A site that mixes acidic, basic and nonpolar side chains asks a binder to cover greasy surface without leaving buried charges unpaired. This was the problem posed to an antibody Fv by a putative microplusin from Ixodes. All structures and binding outcomes described here were computed, and none was measured in an experiment.

Target sequence: MKALLFTMTALLLCYSSVSLDYCELEYPDLHKWAVCVGLHSSVNLRTRILEVGKTLSCRNFLCTFGKFCLEGSPDMVLPVHFTAERIAELVTLWKECNLGN

Starting design: VH: EVQLVQSGAEVKKPGESLRISCKGSGYDFTRGSIEWVRQMPGKGLEWMGDIYPKDSDTNYSPSFQGHVTISADKSISTAYLQWSSLKASDTAMYYCARSVRGGGPVMQYWGQGTLVTVSS VL: DIVMTQTPLSLPVTPGEPASISCKSSQSLYQEDFDVNLLTWYLQKPGQSPQLLIYWASNRFSGVPDRFSGSGSGTDFTLKISRVEAEDVGVYYCQNTYTLPYTFGQGTKLEIK

A model of the two together, with the target as the first chain:
């Protein structure tokens, strides 16, 4: 049971990271998600997104996330810019913002 | 690495049907869209349309609406461009390209092209 | 449909000199939510598929040399090459990536004179 649970938990964490599919949103829904992240993110996450945005010459989160999509898939790009804790918060916001439906 | 490999050159007569293919590799084919671009001999680029292979959502340029069909089979990571009845004016190079949806319809990766020659 | 007009259509240059290509759109390509202009530049080298150079008017794609730069806003856009090299020969296209249909300009053929 514990070994199976650990295996299932590890697979679910990997699957959740891959399922953060904001790059597959059409522009109107990407805009909504970026706004939702801006409204509901922690100060820690929001501050880091703003820092990264400055290096990309972006003045808003929509520009920042759009440029991430042009860099590569979220599972490859997000770890370059964010800690695991911040990525976990982005995964939570993905689910809470209800934009994948 | 992302690659798009297109089917080989075709020589056809007017009125014949044709389907050409674009196979993606090195990425999840259900992520991002496939764009089709025509280049007539000695001419510039023309956007024909696109498809999102995940759900087959398809857009056509008005110039090509009703003349070509864009489709995809995500189980084999392949997009298609097809004609039910070719015209001599369909003689051109045809490119497929991959774009990401979240970054806009920016064509980052291109296939090698498929030359279609339609002549009597 | 948004009409994309490039000038010049033919651009002979001496190696090492700058080059400049204009692209004008019949409608604004400025997307105010992104605060960017959805205009894309491609290069098609002789006998090759097109390749992405600049996206969103001014952002170089990965691997594009920094001698290439894009600028402009609204309806007026410019691609600049600070010092032309022999490998820069080909046809340059701008594209409306703002709204359907995603129309291209006519192309500008850059040649070594």
């Amino acid at each position: 049971m514990k070994a199976l649970l650990f295996t299932m938990t590890a697979l679910l964490l990997c699957y959740s990271s891959v399922s953060l599919d904001y790059c597959e949103l059409e522009y109107p829904d990407l805009h909504k998600w970026a706004v939702c992240v801006g409204l509901h993110s922690s100060v820690n996450l929001r501050t880091r997104i703003l820092e990264v945005g400055k290096t990309l010459s972006c003045r808003n989160f929509l520009c920042t996330f759009g440029k991430f999509c042009l860099e590569g898939s979220p599972d490859m790009v997000l770890p370059v810019h964010f800690t695991a804790e911040r990525i976990a918060e982005l995964v939570t916001l993905w689910k809470e913002c209800n934009l994948g439906n | 690495e992302v690659q798009l490999v297109q089917s080989g050159a075709e020589v056809k007569k007017p009125g014949e049907s044709l389907r050409i293919s674009c196979k993606g590799s090195g990425y999840d084919f259900t992520r991002g869209s496939i764009e089709w671009v025509r280049q007539m001999p000695g001419k510039g680029l023309e956007w024909m349309g696109d498809i999102y292979p995940k759900d087959s959502d398809t857009n056509y340029s008005p110039s090509f609406q009703g003349h070509v069909t864009i489709s995809a089979d995500k189980s084999i990571s392949t997009a298609y461009l097809q004609w039910s009845s070719l015209k001599a004016s369909d003689t051109a190079m045809y490119y497929c390209a991959r774009s990401v949806r979240g970054g806009g319809p920016v064509m980052q990766y291109w296939g090698q092209g498929t030359l279609v020659t339609v002549s009597s | 449909d948004i009409v994309m007009t490039q000038t010049p259509l033919s651009l002979p240059v001496t190696p090492g000199e700058p080059a400049s290509i204009s692209c004008k759109s019949s409608q604004s390509l400025y997307q105010e939510d992104f605060d960017v202009n959805l205009l894309t530049w491609y290069l098609q080298k002789p006998g090759q598929s097109p390749q992405l150079l600049i996206y969103w008017a001014s952002n170089r794609f990965s691997g594009v040399p920094d001698r290439f730069s894009g600028s402009g806003s609204g309806t007026d856009f410019t691609l600049k090459i600070s010092r032309v090299e022999a490998e820069d020969v080909g046809v340059y296209y701008c594209q409306n990536t703002y709204t359907l249909p995603y129309t291209f300009g006519q192309g500008t053929k850059l040649e070594i004179k």

The prefixes H: and L: mark the antibody's heavy and light chains, and residues without a prefix belong to the target. Numbering runs sequentially along each chain, not by an antibody scheme.

In the starting model, the heavy chain faced the acidic Asp21, Glu24 and Glu26, while its CDR-H3 loop also reached Cys69 and Leu70. The light chain met Tyr27, His31 and the stretch from Arg59 to Leu70. Each trial altered the best design so far, called the template, and was compared with it.

Trial 1, H:R31K/L:N59D, was predicted to improve binding. In CDR-H1, lysine kept the arginine's salt bridge to Asp21 and its contact with Glu24. In CDR-L2, aspartate turned a hydrogen bond with Lys67 into a salt bridge, and elsewhere L:Phe34 gained contact with Leu30. The new charge pair was a plausible contributor, although the changes were not tested apart. Both entered the template.

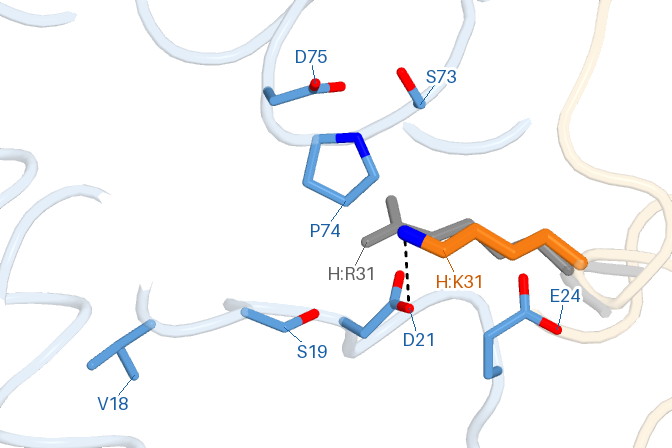
H:R31K near Asp21 and Glu24, with the old side chain gray, the new one orange and target residues blue. The close-ups each come from a single predicted structure, whose polar contacts are dashed; some don't hold up in repeat predictions, and the text doesn't count them.

In trial 2, H:V100L was computed to be strongly unfavorable. This CDR-H3 valine had rested against Cys69, and with leucine the complex could not be modelled reliably. Leucine is also nonpolar but longer and differently branched, so the space may have been too tight. Valine stayed.

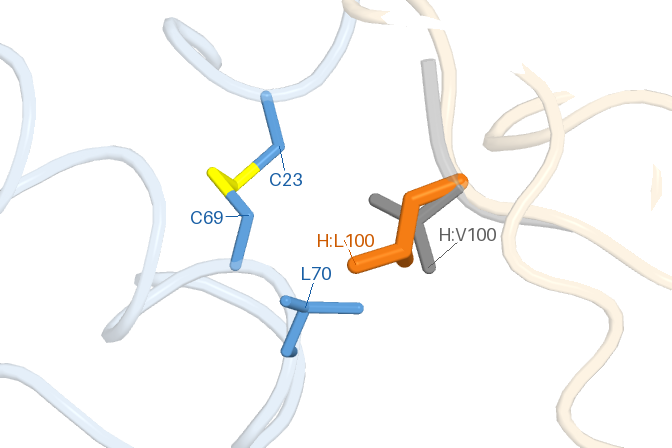
H:V100L laid onto the template's pose, beside Cys23, Cys69 and Leu70.

H:K31L/H:Y52K, in trial 3, was predicted to impair binding severely and was discarded. The changes removed the charge that paired with Asp21 and the CDR-H2 tyrosine that lay against Glu24 and hydrogen-bonded to it. No dependable binding arrangement emerged, and either loss could have been responsible.

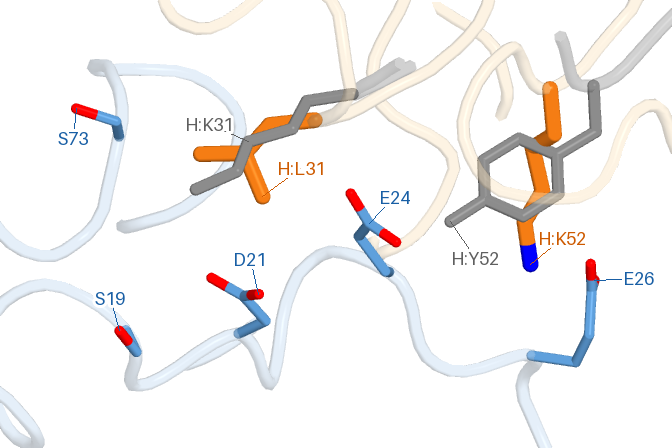
H:K31L/H:Y52K with Asp21, Glu24 and Glu26.

Trial 4 combined H:G102D/L:D33S and was computed to be highly unfavorable, leaving the template as it was. H:Gly102 in CDR-H3 had formed a backbone-to-backbone hydrogen bond with Cys23, a close approach that may leave little room for a charged side chain. L:Asp33 in CDR-L1 had hydrogen-bonded to Tyr27 and touched His31, perhaps beyond serine's reach. The variant's placement was too uncertain to check either idea.

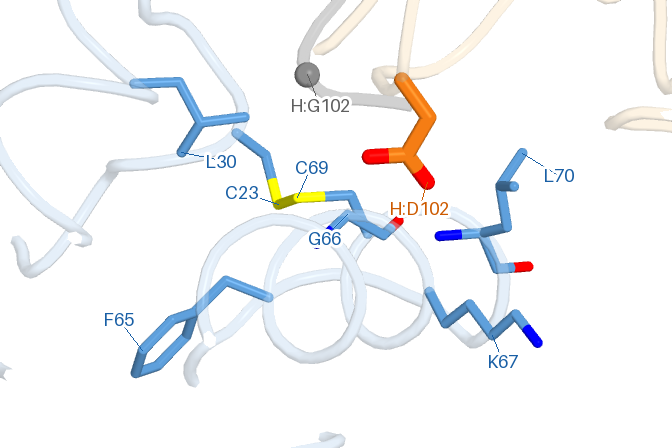
H:G102D laid onto the template's pose, among Cys23, Phe65, Gly66 and Cys69.

For trial 5, H:K31Y/H:G32R was predicted to impair binding greatly and was not kept. Tyrosine could not reproduce the salt bridge to Asp21, and arginine added bulk where the backbone of H:Gly32 had hydrogen-bonded to Glu24. Lost pairing and crowding were both possible causes, but there was no trustworthy model to distinguish them.

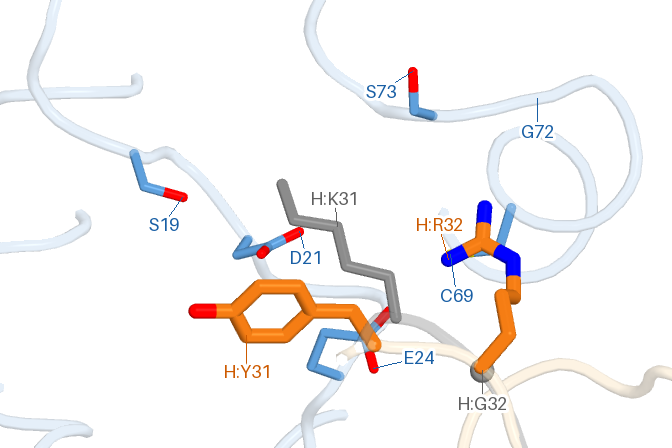
H:K31Y/H:G32R superimposed on the template's pose, near Asp21, Glu24 and Cys69.

Trial 6, H:R101Y/L:D33Y, was computed to be very unfavorable and was set aside. H:Arg101 in CDR-H3 had formed a salt bridge with Glu26, while L:Asp33 had fitted against Tyr27 and His31. Large neutral rings may have suited these charged positions poorly, although the variant's own contacts could not be established.

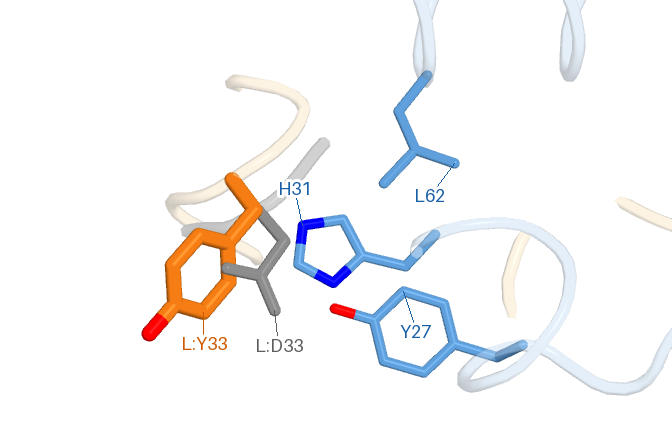
L:D33Y laid onto the template's pose, with Tyr27, His31 and Leu62.

In trial 7, L:L100R was predicted to improve binding greatly. The CDR-L3 leucine had made no consistent contact with the target, whereas the long, positive arginine formed a salt bridge with Glu26. H:Arg101 lost its own bridge to that glutamate, but a close approach between the like charges of H:Asp57 and Glu26 also disappeared. The gain probably reflected a better electrostatic setting for Glu26, and the change joined the template.

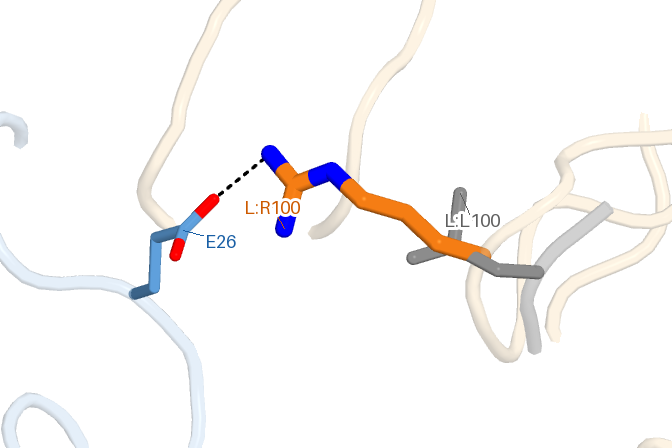
L:L100R beside Glu26.

L:D59Q, the change in trial 8, was computed to be unfavorable. Neutral glutamine still hydrogen-bonded to Lys67 but gave up the salt bridge, and a restored pairing of H:Arg101 with Glu26 did not compensate. Like the move away from asparagine in trial 1, this suggested that Lys67 preferred an acid to an amide. Aspartate was retained.

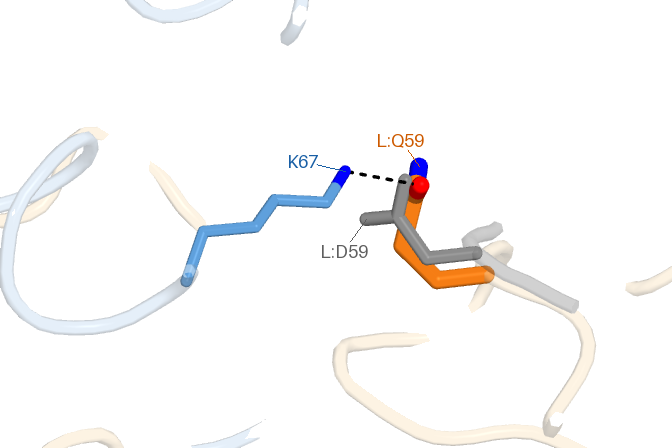
L:D59Q beside Lys67.

Trial 9 introduced H:V100I/L:D33Y, which was predicted to impair binding sharply. Isoleucine kept the valine's contact with Cys69 but lost the one with Leu70. Tyrosine still touched His31 and preserved a backbone hydrogen bond to Asn60, but no longer bonded to or lay against Tyr27. Both positions lost something, so neither could be blamed alone, and the pair was dropped.

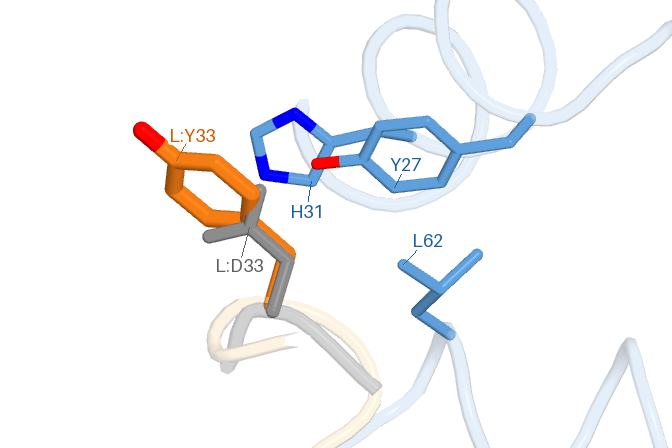
L:D33Y with Tyr27, His31 and Leu62.

In trial 10, H:K31Y/L:R100E was computed to be strongly unfavorable and was rejected. The changes removed positive partners of Asp21 and Glu26, and the antibody could no longer be placed with confidence. Glutamate at L:100 would also be expected to repel Glu26.

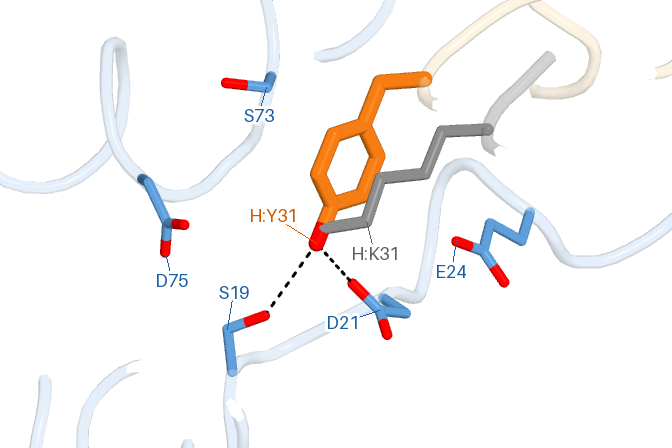
H:K31Y near Ser19, Asp21 and Glu24.

H:V106I/L:W56G was predicted in trial 11 to impair binding severely, so the template stood. H:Val106 in CDR-H3 had touched Leu70, and L:Trp56 in CDR-L2 had covered the helical surface formed by Cys63, Gly66, Lys67 and Leu70. Removing that broad ring seemed the likelier cause, but the changes were not separated and the resulting geometry was uncertain.

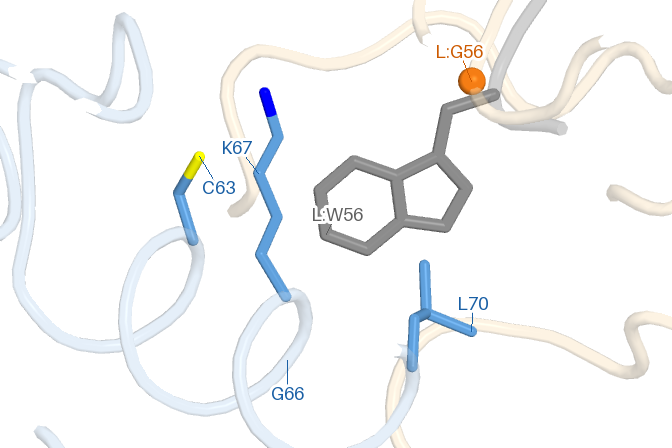
L:W56G facing Cys63, Gly66, Lys67 and Leu70.

Trial 12, H:Y52L, was computed to be highly unfavorable. Lacking the tyrosine's ring and hydroxyl, leucine only grazed Glu24. H:Lys31 and H:Arg101 also lost interactions with Glu24, and H:Val100 lost Leu70. Salt bridges appeared from H:Lys54 to Asp21 and from H:Arg101 to Glu26, but H:Asp57 again came close to Glu26. The tyrosine, which apparently helped position its neighbors, was kept.

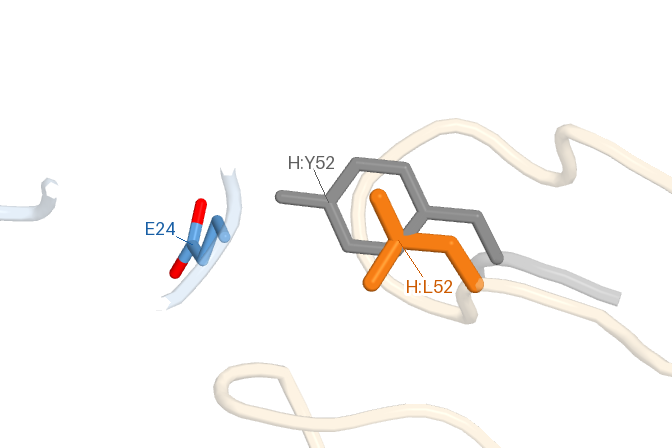
H:Y52L beside Glu24.

For trial 13, L:Q31H/L:D33Y was predicted to impair binding and was not adopted. Both original CDR-L1 residues had hydrogen-bonded to Tyr27 and nestled against it. The new histidine scarcely reached it, while the new tyrosine kept only the His31 and Asn60 contacts. A looser hold on Tyr27 was the probable cost.

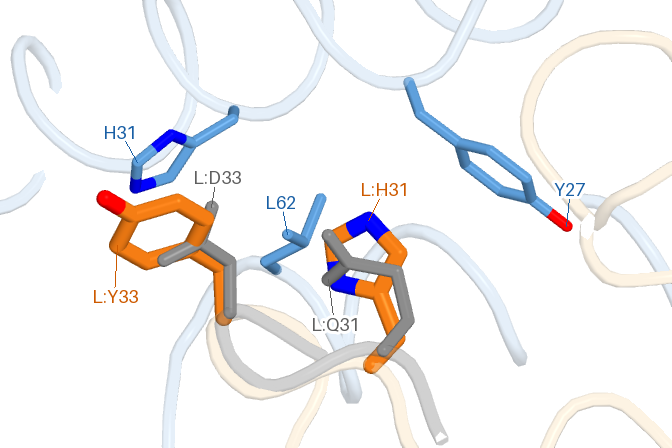
L:Q31H/L:D33Y with the target's Tyr27, His31 and Leu62.

Trial 14 combined H:D55T/L:L38F and was computed to be favorable. Neither position, in CDR-H2 and CDR-L1 respectively, touched the target consistently before or after. Elsewhere, H:Arg101 regained its salt bridge with Glu26, and the framework residue L:Tyr55 came against Lys67. The effect may have been indirect, but the contacts did not show how it arose. Both changes were carried forward.

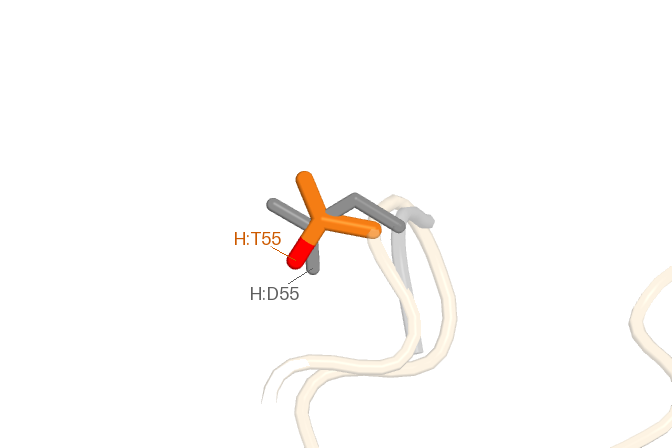
H:D55T, with no target residue near enough to draw.

L:F34M, in trial 15, was predicted to impair binding greatly. Methionine preserved this CDR-L1 position's backbone hydrogen bond to Asn60 and its contact with Leu62, but lost Tyr27. A flexible nonpolar chain seemed a poor substitute for a flat ring against that aromatic residue, and phenylalanine remained.

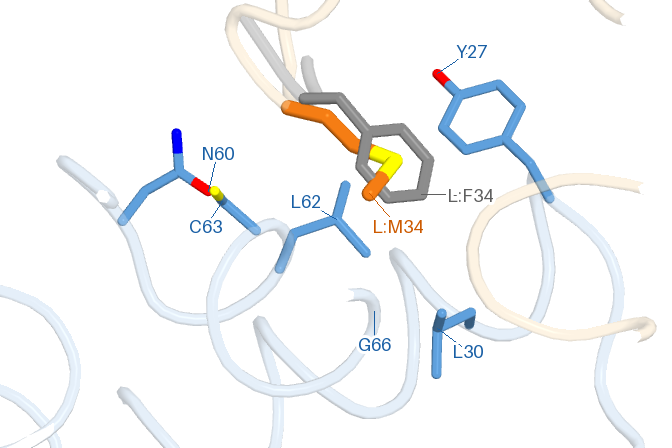
L:F34M among Tyr27, Leu30, Asn60 and Leu62.

In trial 16, L:R100N was computed to be strongly unfavorable. The short, neutral asparagine lost the salt bridge to Glu26 and found no lasting partner. H:Tyr52 also stopped resting against Glu24, H:Val100 left Cys69, and H:Gly102 lost its bond to Cys23, suggesting that the arginine steadied the heavy chain's fit too. The template was unchanged.

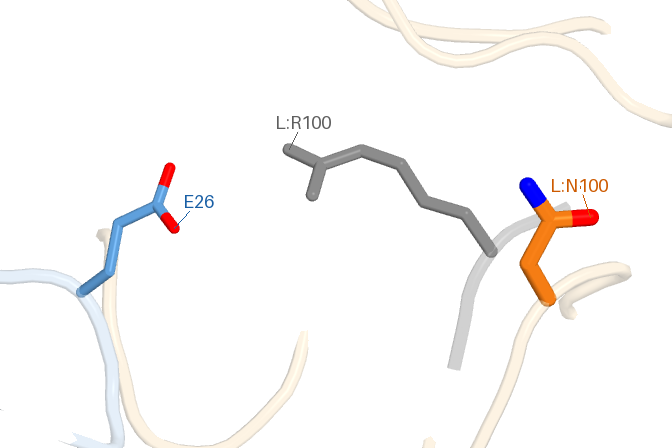
L:R100N beside Glu26.

The best design was the template from trial 14, carrying H:R31K/H:D55T/L:L38F/L:N59D/L:L100R. It was predicted to bind far better than the starting design, with a confidently modelled interface.

Final design: VH: EVQLVQSGAEVKKPGESLRISCKGSGYDFTKGSIEWVRQMPGKGLEWMGDIYPKTSDTNYSPSFQGHVTISADKSISTAYLQWSSLKASDTAMYYCARSVRGGGPVMQYWGQGTLVTVSS VL: DIVMTQTPLSLPVTPGEPASISCKSSQSLYQEDFDVNFLTWYLQKPGQSPQLLIYWASDRFSGVPDRFSGSGSGTDFTLKISRVEAEDVGVYYCQNTYTRPYTFGQGTKLEIK

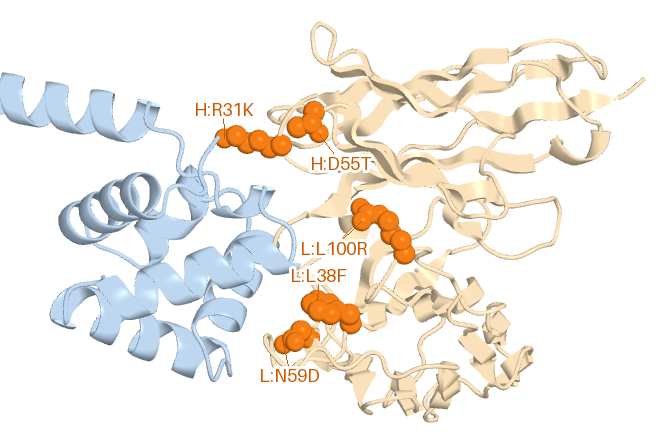
The whole final complex, with the target pale blue, the binder pale orange and side chains that differ from the start as orange spheres.

Overall, the predictions favored matching the target's charges. The clearest cases were arginine at L:100 for Glu26 and aspartate at L:59 for Lys67, each supported by a single change. H:Lys31 with Asp21, H:Arg101 with Glu26 and L:Asp35 with Arg59 followed the same pattern, though none was tested alone. The predictions also favored aromatic rings, namely H:Tyr52 with its hydroxyl at Glu24, L:Phe34 against Tyr27 and, less certainly, L:Trp56 across the helix.

Around these, the favored design kept compact valines at H:100 and H:106 by Leu70, glycines at H:32 and H:102 where the backbone made the bonds, and polar L:Gln31 and L:Asp33 for Tyr27. The models argued against neutralizing or reversing paired charges, trading rings for aliphatic chains, and adding bulk at close contacts, even by as little as valine to leucine.